# Sequence changes in a minibinder against a DivIVA domain-containing protein

Target, a DivIVA domain-containing protein from Actinomycetota (possibly a single domain of it): MRFRKVGALGRGYDVGQVDAFIARALGGGVSSAEIRSVGFDLRLGGYQVSAVDAALDRLEDDALNGEREGDRRGLGERGFVRDVTAQAQVLRARLARPHGDRFARGSMWERAYDVEQVDLLCDDIAEYFDGGTALSPDDLRGAVFATRRGSRGYSERAVDRFVDRVVAVMGRVS

Starting binder, 68 residues: SKEAIRRFINQLIWIFSPKDDPGFDKEEAEKRLHEKFQAYKKEADKGDSEEDIKRIEKILEIVLEELR

This is the structural model for those sequences.
């Protein structure tokens, strides 16, 4: 992209210097710190300073975002393992609770899920992770439980949140 | 297939996940990790990409390293 030039008697950035720097930046050869610190000679009939500075601001933002993304990828598979292990530990702690005690019970004003049906699904989830069951995210999303009133069932919100977390863990591999 | 890879990685992580628990048996976990990888290799037919296999090997390496 070309920048607007000032008139022949006006001073602007050296056209050759700007063009060379922009070409290098667009090719990925320039860090955000370099863009922040770059300076150009002023020449008669050069590029309008405000136009070039606006483009440098955008390039700096793009480079900074790319550096942050690259830093995340550089921690790559170790970061992935750490994150998924922590999530698995949370799931394991919940699943280790006895039947009937895996989730908070519903309050008097809430509909709730049948305790035994939820606990059986939780057993299937544990078996999936141990390698014995071909459970899928769609199986979990399609799970249906009988409705109970109040403390005779598990809180719907607690169960729904846990199931969402299991689905998220199952799919994090990519 | 992608589903098989997901199941395998989830199984590796699940075996590893109790690593901070009292009484965690590192030797049993390492044995189970190797067993799962050998089972994966038998199921991994010509459909799985070399890139996916390399990723699985890297994840296993990381997990085994952290057990030691």
């Amino acid at each position: 992209m070309r920048f607007r030039k000032v008139g022949a008697l006006g001073r602007g950035y050296d056209v050759g210097q700007v063009d060379a720097f922009i070409a290098r930046a667009l090719g990925g050869g320039v860090s955000s710190a370099e863009i922040r610190s770059v300076g150009f000679d002023l020449r008669l009939g050069g590029y309008q300073v405000s136009a070039v500075d606006a483009a440098l601001d955008r390039l700096e933002d793009d480079a900074l975002n790319g550096e942050r993304e690259g830093d995340r990828r550089g921690l790559g598979e170790r970061g992935f393992v750490r994150d998924v292990t922590a999530q698995a530990q949370v799931l394991r702690a919940r699943l280790a609770r006895p039947h009937g005690d895996r989730f908070a019970r519903g309050s008097m004003w809430e509909r709730a899920y049948d305790v035994e049906q939820v606990d059986l699904l939780c057993d299937d989830i544990a078996e999936y992770f141990d390698g014995g069951t071909a459970l899928s995210p769609d199986d979990l999303r399609g799970a249906v439980f009988a409705t109970r009133r109040g403390s005779r069932g598990y809180s719907e919100r607690a169960v729904d949140r846990f199931v969402d977390r299991v689905v998220a863990v199952m799919g994090r591999v990519s | 297939s992608k589903e098989a890879i997901r199941r395998f990685i989830n199984q590796l992580i699940w075996i590893f996940s109790p690593k901070d628990d009292p009484g965690f048996d590192k030797e049993e976990a390492e044995k189970r990790l190797h067993e799962k990888f050998q089972a994966y290799k038998k199921e991994a037919d010509k459909g799985d990409s070399e890139e996916d296999i390399k990723r699985i090997e890297k994840i296993l390496e990381i997990v085994l390293e952290e057990l030691r």

The site on the target was largely helical, with nonpolar residues such as F80, V81, F129 and V173 alongside the charged E77, R78, R92 and D130. The binder engaged it mainly through helices 1 and 3. All structures were computed, and the effect of each change was inferred from those predictions rather than measured.

## Trial 1: W14L and P18F

Once W14L and P18F were introduced into helix 1, the predicted interaction weakened sharply. Binder W14 had lain against target A88, L91, R92, L95 and F129 and hydrogen-bonded to D130, while binder P18 had touched target R92. The variant could not be placed reliably, so its contacts were unknown. Leucine lacks the broad ring and hydrogen-bond donor of tryptophan, but the bulky phenylalanine may also have been responsible. Neither change was kept.

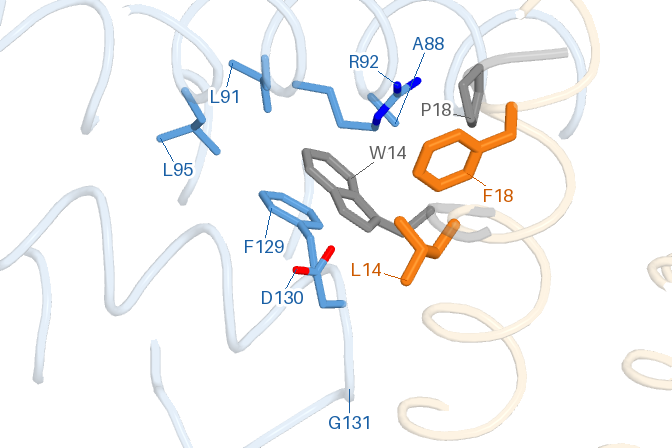
W14L and P18F near target A88, L91, R92, L95, F129 and D130, with old side chains gray, new ones orange and target residues blue. These views use one predicted model apiece and draw its polar contacts as dashes; only those that persist from model to model count as bonds in the text.

## Trial 2: N10L

Owing to N10L in helix 1, the modelled complex strengthened. The asparagine had hydrogen-bonded to target Y128 and the M170 backbone and rested against F129. Leucine gave up those bonds but packed against target Y128, F129, M170 and V173, suggesting that this mostly hydrophobic patch was better served by nonpolar contact. This variant became the running best.

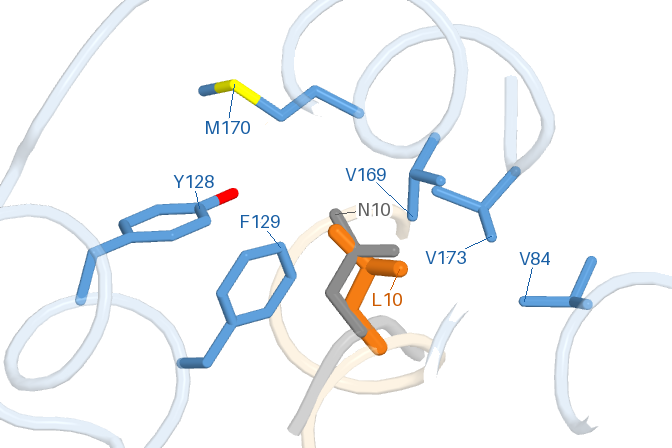
N10L among target V84, Y128, F129, V169, M170 and V173.

## Trial 3: I62R and E65D

The predicted effect of I62R and E65D on affinity was strongly detrimental. In helix 3, binder I62 had contacted target E77, R78 and V81, of which arginine retained only V81. The shorter aspartate lost the salt bridge from binder E65 to target R78. Either loss could have mattered, and both changes were discarded.

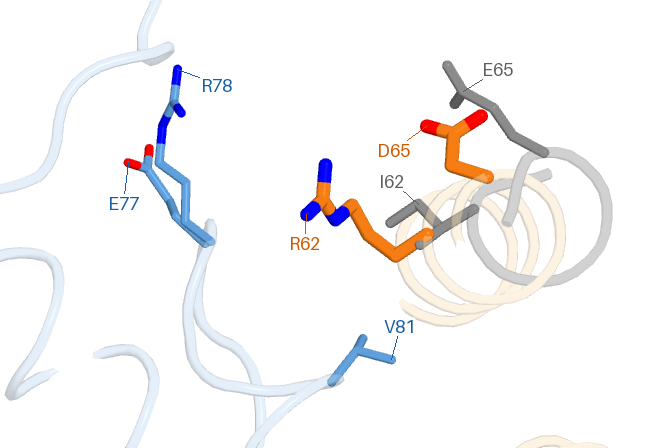
I62R and E65D beside target E77, R78 and V81.

## Trial 4: I62R

Considered alone, I62R also greatly worsened predicted binding. The arginine now lay against target R78, bringing positive charges together, and target V81 lost its contacts with binder positions 62 and 59. Because the arginine sat differently in the two variants, loss of the isoleucine's compact hydrophobic packing seemed the likeliest shared cause. Isoleucine was retained.

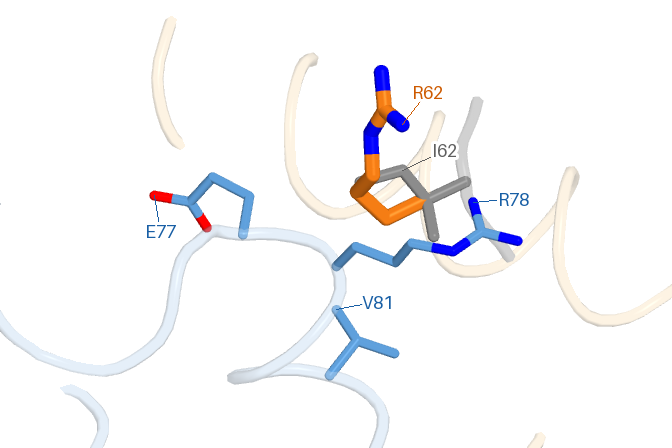
I62R with target E77, R78 and V81.

## Trial 5: K58E

Here K58E, in helix 3, kept predicted binding about steady. The lysine had rested on target E77, close to the positive R78, whereas glutamate sat near the negative E77. One like-charge pairing apparently replaced another, and the change was not adopted.

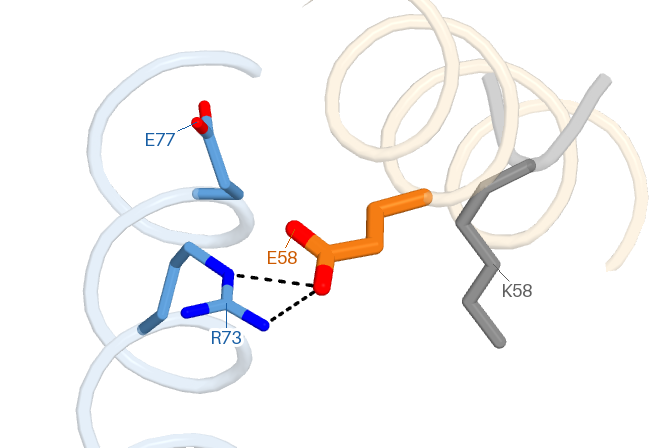
K58E near target R73 and E77.

## Trial 6: I5V and P18A

Binding after I5V and P18A, both in helix 1, was predicted to be stronger. Binder position 5 had no stable target contact before or after, and alanine touched target R92 as proline had. Elsewhere, binder F16 gained contact with target V81, and binder K58 with target G74. Alanine generally suits a helix better than proline and may have let the binder settle differently, but neither change was tested alone. Both joined N10L in the running best.

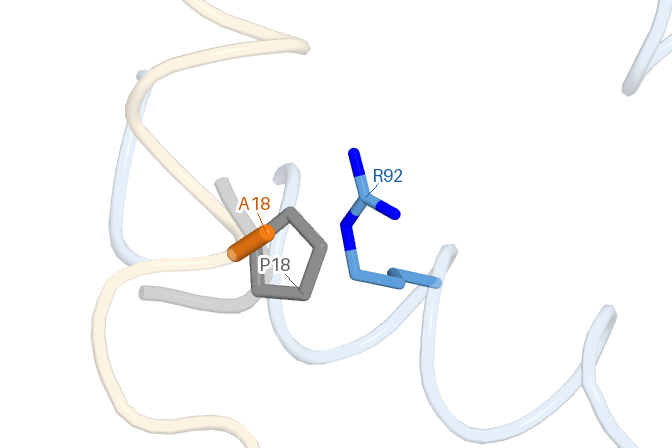
P18A beside target R92.

## Trial 7: V63E

Once V63E was made in helix 3, the computed interaction became far weaker. The valine had only grazed target V81, and the variant yielded no dependable binding arrangement. So marginal a contact did not explain the drop, although a charge here might have disturbed the binder's own packing or the nonpolar interface nearby. The change was dropped.

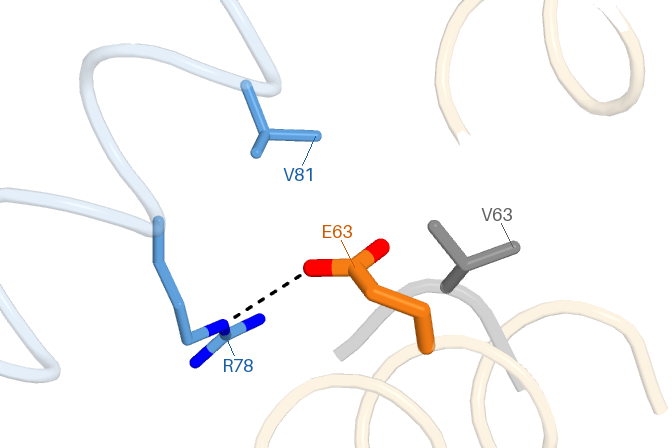
V63E near target R78 and V81.

## Trial 8: S17D

Owing to S17D in helix 1, the predicted complex weakened greatly. The serine had touched target A88 and hydrogen-bonded to R92 and, through the backbone, to Q89. Aspartate contacted target T85, A88 and Q89 and formed a salt bridge with R92, but binder positions 17 and 20 both lost their hydrogen bonds to target Q89. Those losses and the cost of partly burying a carboxylate may have outweighed the new ion pair. Serine stayed.

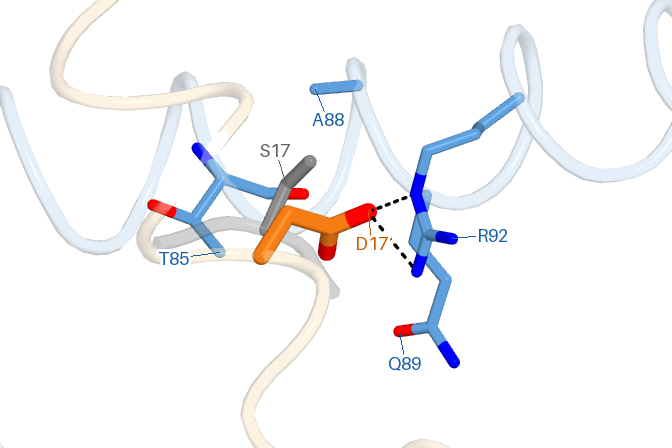
S17D among target T85, A88, Q89 and R92.

## Trial 9: F16M and S49Q

The expected effect of F16M and S49Q on affinity was detrimental. In helix 1, binder F16 had covered target V81 and T85, while methionine reached only T85. Binder L10 also lost contact with target F129, and binder I13 with target F80. Position 49, in a binder loop, had no lasting target contact with either side chain. The contacts thus pointed to the missing aromatic ring without isolating it. Neither change was carried forward.

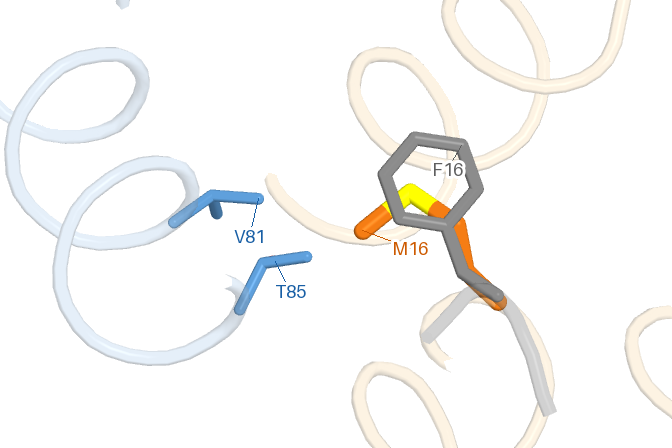
F16M beside target V81 and T85.

## Trial 10: R6K and L12F

Considered together, R6K and L12F in helix 1 left predicted binding essentially alone. Binder R6 had touched target V173 and S174, and lysine kept the V173 contact. Neither leucine nor phenylalanine at binder position 12 consistently met the target, so the added ring presumably offered the interface little. The running best was unchanged.

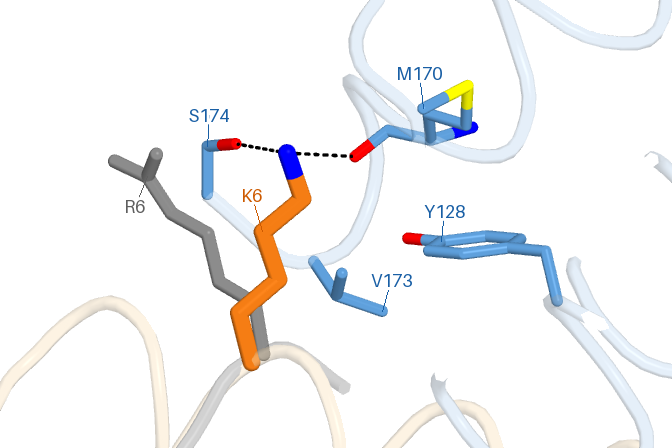
R6K near target Y128, M170, V173 and S174.

## Trial 11: S49Q

Here S49Q alone held computed binding roughly steady. This binder loop position again made no stable target contact with either residue. The result implicated F16M as the probable cause of the decline in trial 9. S49Q was not kept.

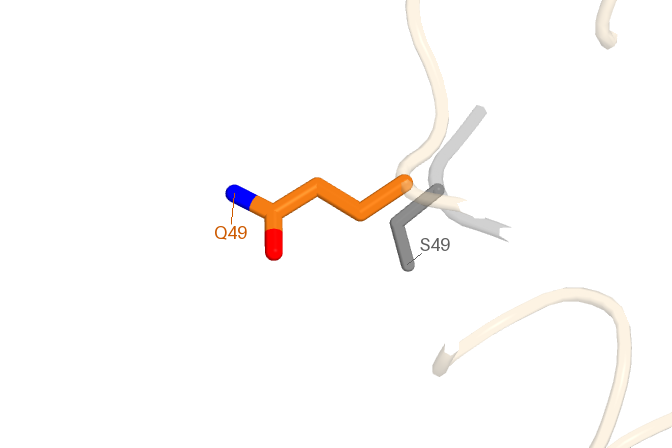
S49Q, with no target residue close enough to be drawn.

## Trial 12: K58E

Predicted binding after K58E, now in the design carrying I5V and P18A, was about the same. The lysine had touched target G74 and lain near R78. Glutamate formed a salt bridge with target R73 but also pressed against the like-charged E77, so attraction and repulsion may have cancelled. Lysine was retained.

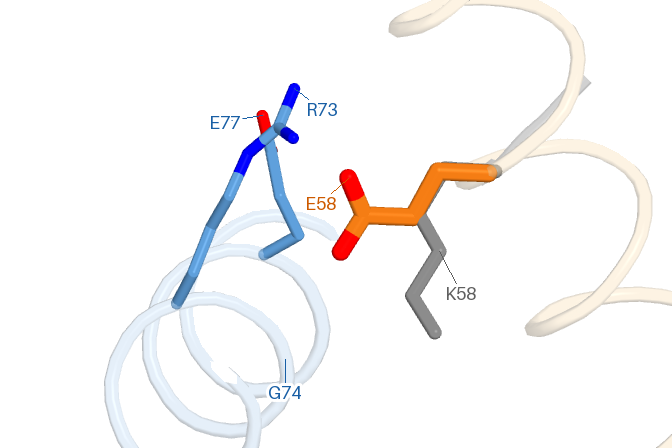
K58E with target R73, G74 and E77.

## Trial 13: E57K

Once E57K was introduced into helix 3, the modelled interaction persisted largely unaltered. Neither side chain engaged the target steadily, which probably explained why a full charge reversal was tolerated. The change was not adopted.

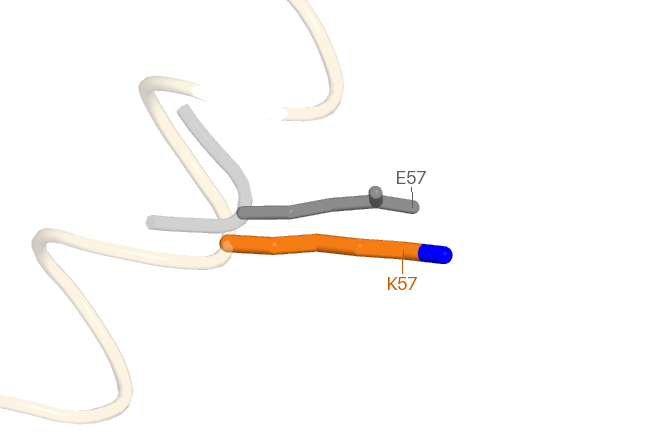
E57K, with no target residue near enough to appear.

## Trial 14: R6K

With R6K alone, the predicted complex stayed much as before. Lysine lay against target V173 and S174 just as arginine had, suggesting that either long, basic side chain could supply this helix 1 contact. Arginine remained in the running best.

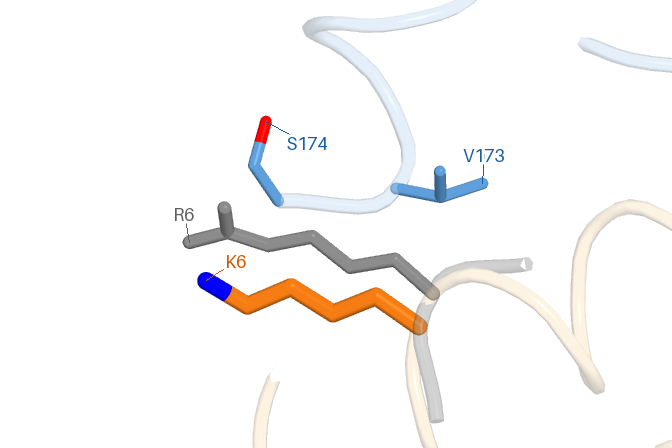
R6K beside target V173 and S174.

## Trial 15: Q11N

The expected effect of Q11N, in helix 1, on affinity was negligible. Glutamine had rested on target G131, whereas the shorter asparagine hydrogen-bonded to the backbone of target Y128 and F129. Binder R6 also gained contact with target M170. Interface hydrogen bonds replace bonds to water, which may explain the lack of net gain. Glutamine was kept.

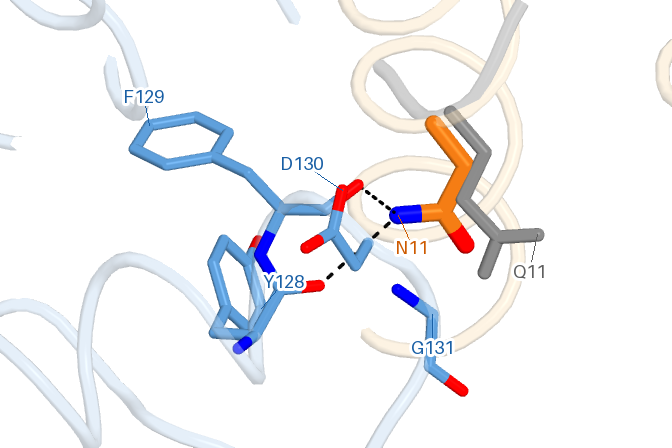
Q11N near target Y128, F129, D130 and G131.

## Trial 16: I56A and K58E

Considered as a pair, I56A and K58E in helix 3 left predicted binding about where it was. Binder position 56 had no persistent target contact in either form. Binder E58 exchanged the lysine's contact with target G74 for a salt bridge to R73, again perhaps offset by the adjacent target E77. Neither change was retained.

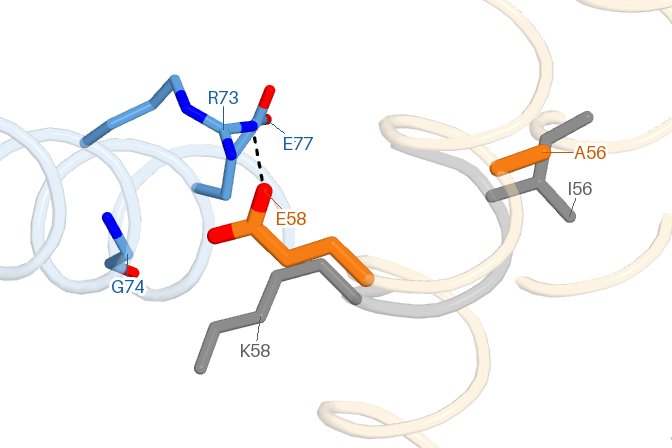
K58E and I56A with target R73, G74 and E77.

## The design carrying I5V, N10L and P18A

The best design overall came from trial 6. It was predicted to bind far better than the starting binder, and its interface was modelled with confidence.

Final binder: SKEAVRRFILQLIWIFSAKDDPGFDKEEAEKRLHEKFQAYKKEADKGDSEEDIKRIEKILEIVLEELR

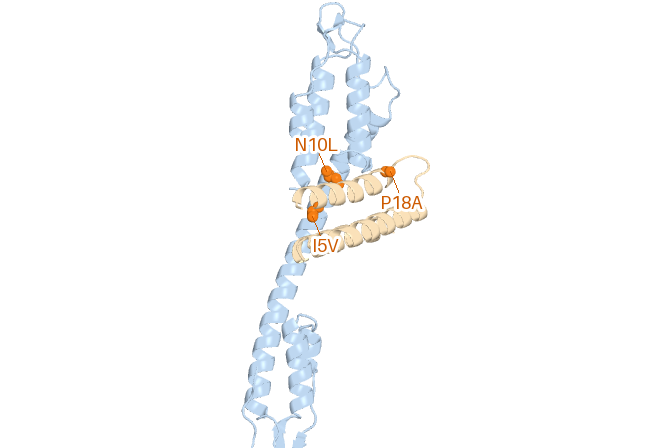
The whole final complex, with the target pale blue, the binder pale orange and side chains that differ from the start as orange spheres.

The predictions favored a hydrophobic face on binder helix 1. Leucine was preferred to asparagine at position 10, against target Y128, F129 and V173, and an aromatic F16 appeared to suit target V81 and T85. Binder W14 occupied the surface around target L91, R92 and F129, though it was never changed alone, and the untested binder I9 and I13 met target F80. Near target R92, small uncharged residues fared best: serine at binder position 17 and alanine at 18, the latter tested only with I5V.

On helix 3, the predictions favored a nonpolar I62 against target E77, R78 and V81. Binder R55 and E65 formed salt bridges with target E77 and R78, respectively, although their separate contributions were not established. The changes tried at binder positions 6, 11, 12, 49, 56, 57 and 58 made little predicted difference, even when they added polar bonds. The changes to avoid, by these predictions, were W14L with P18F, probably F16M, and the new charges of S17D, I62R and V63E.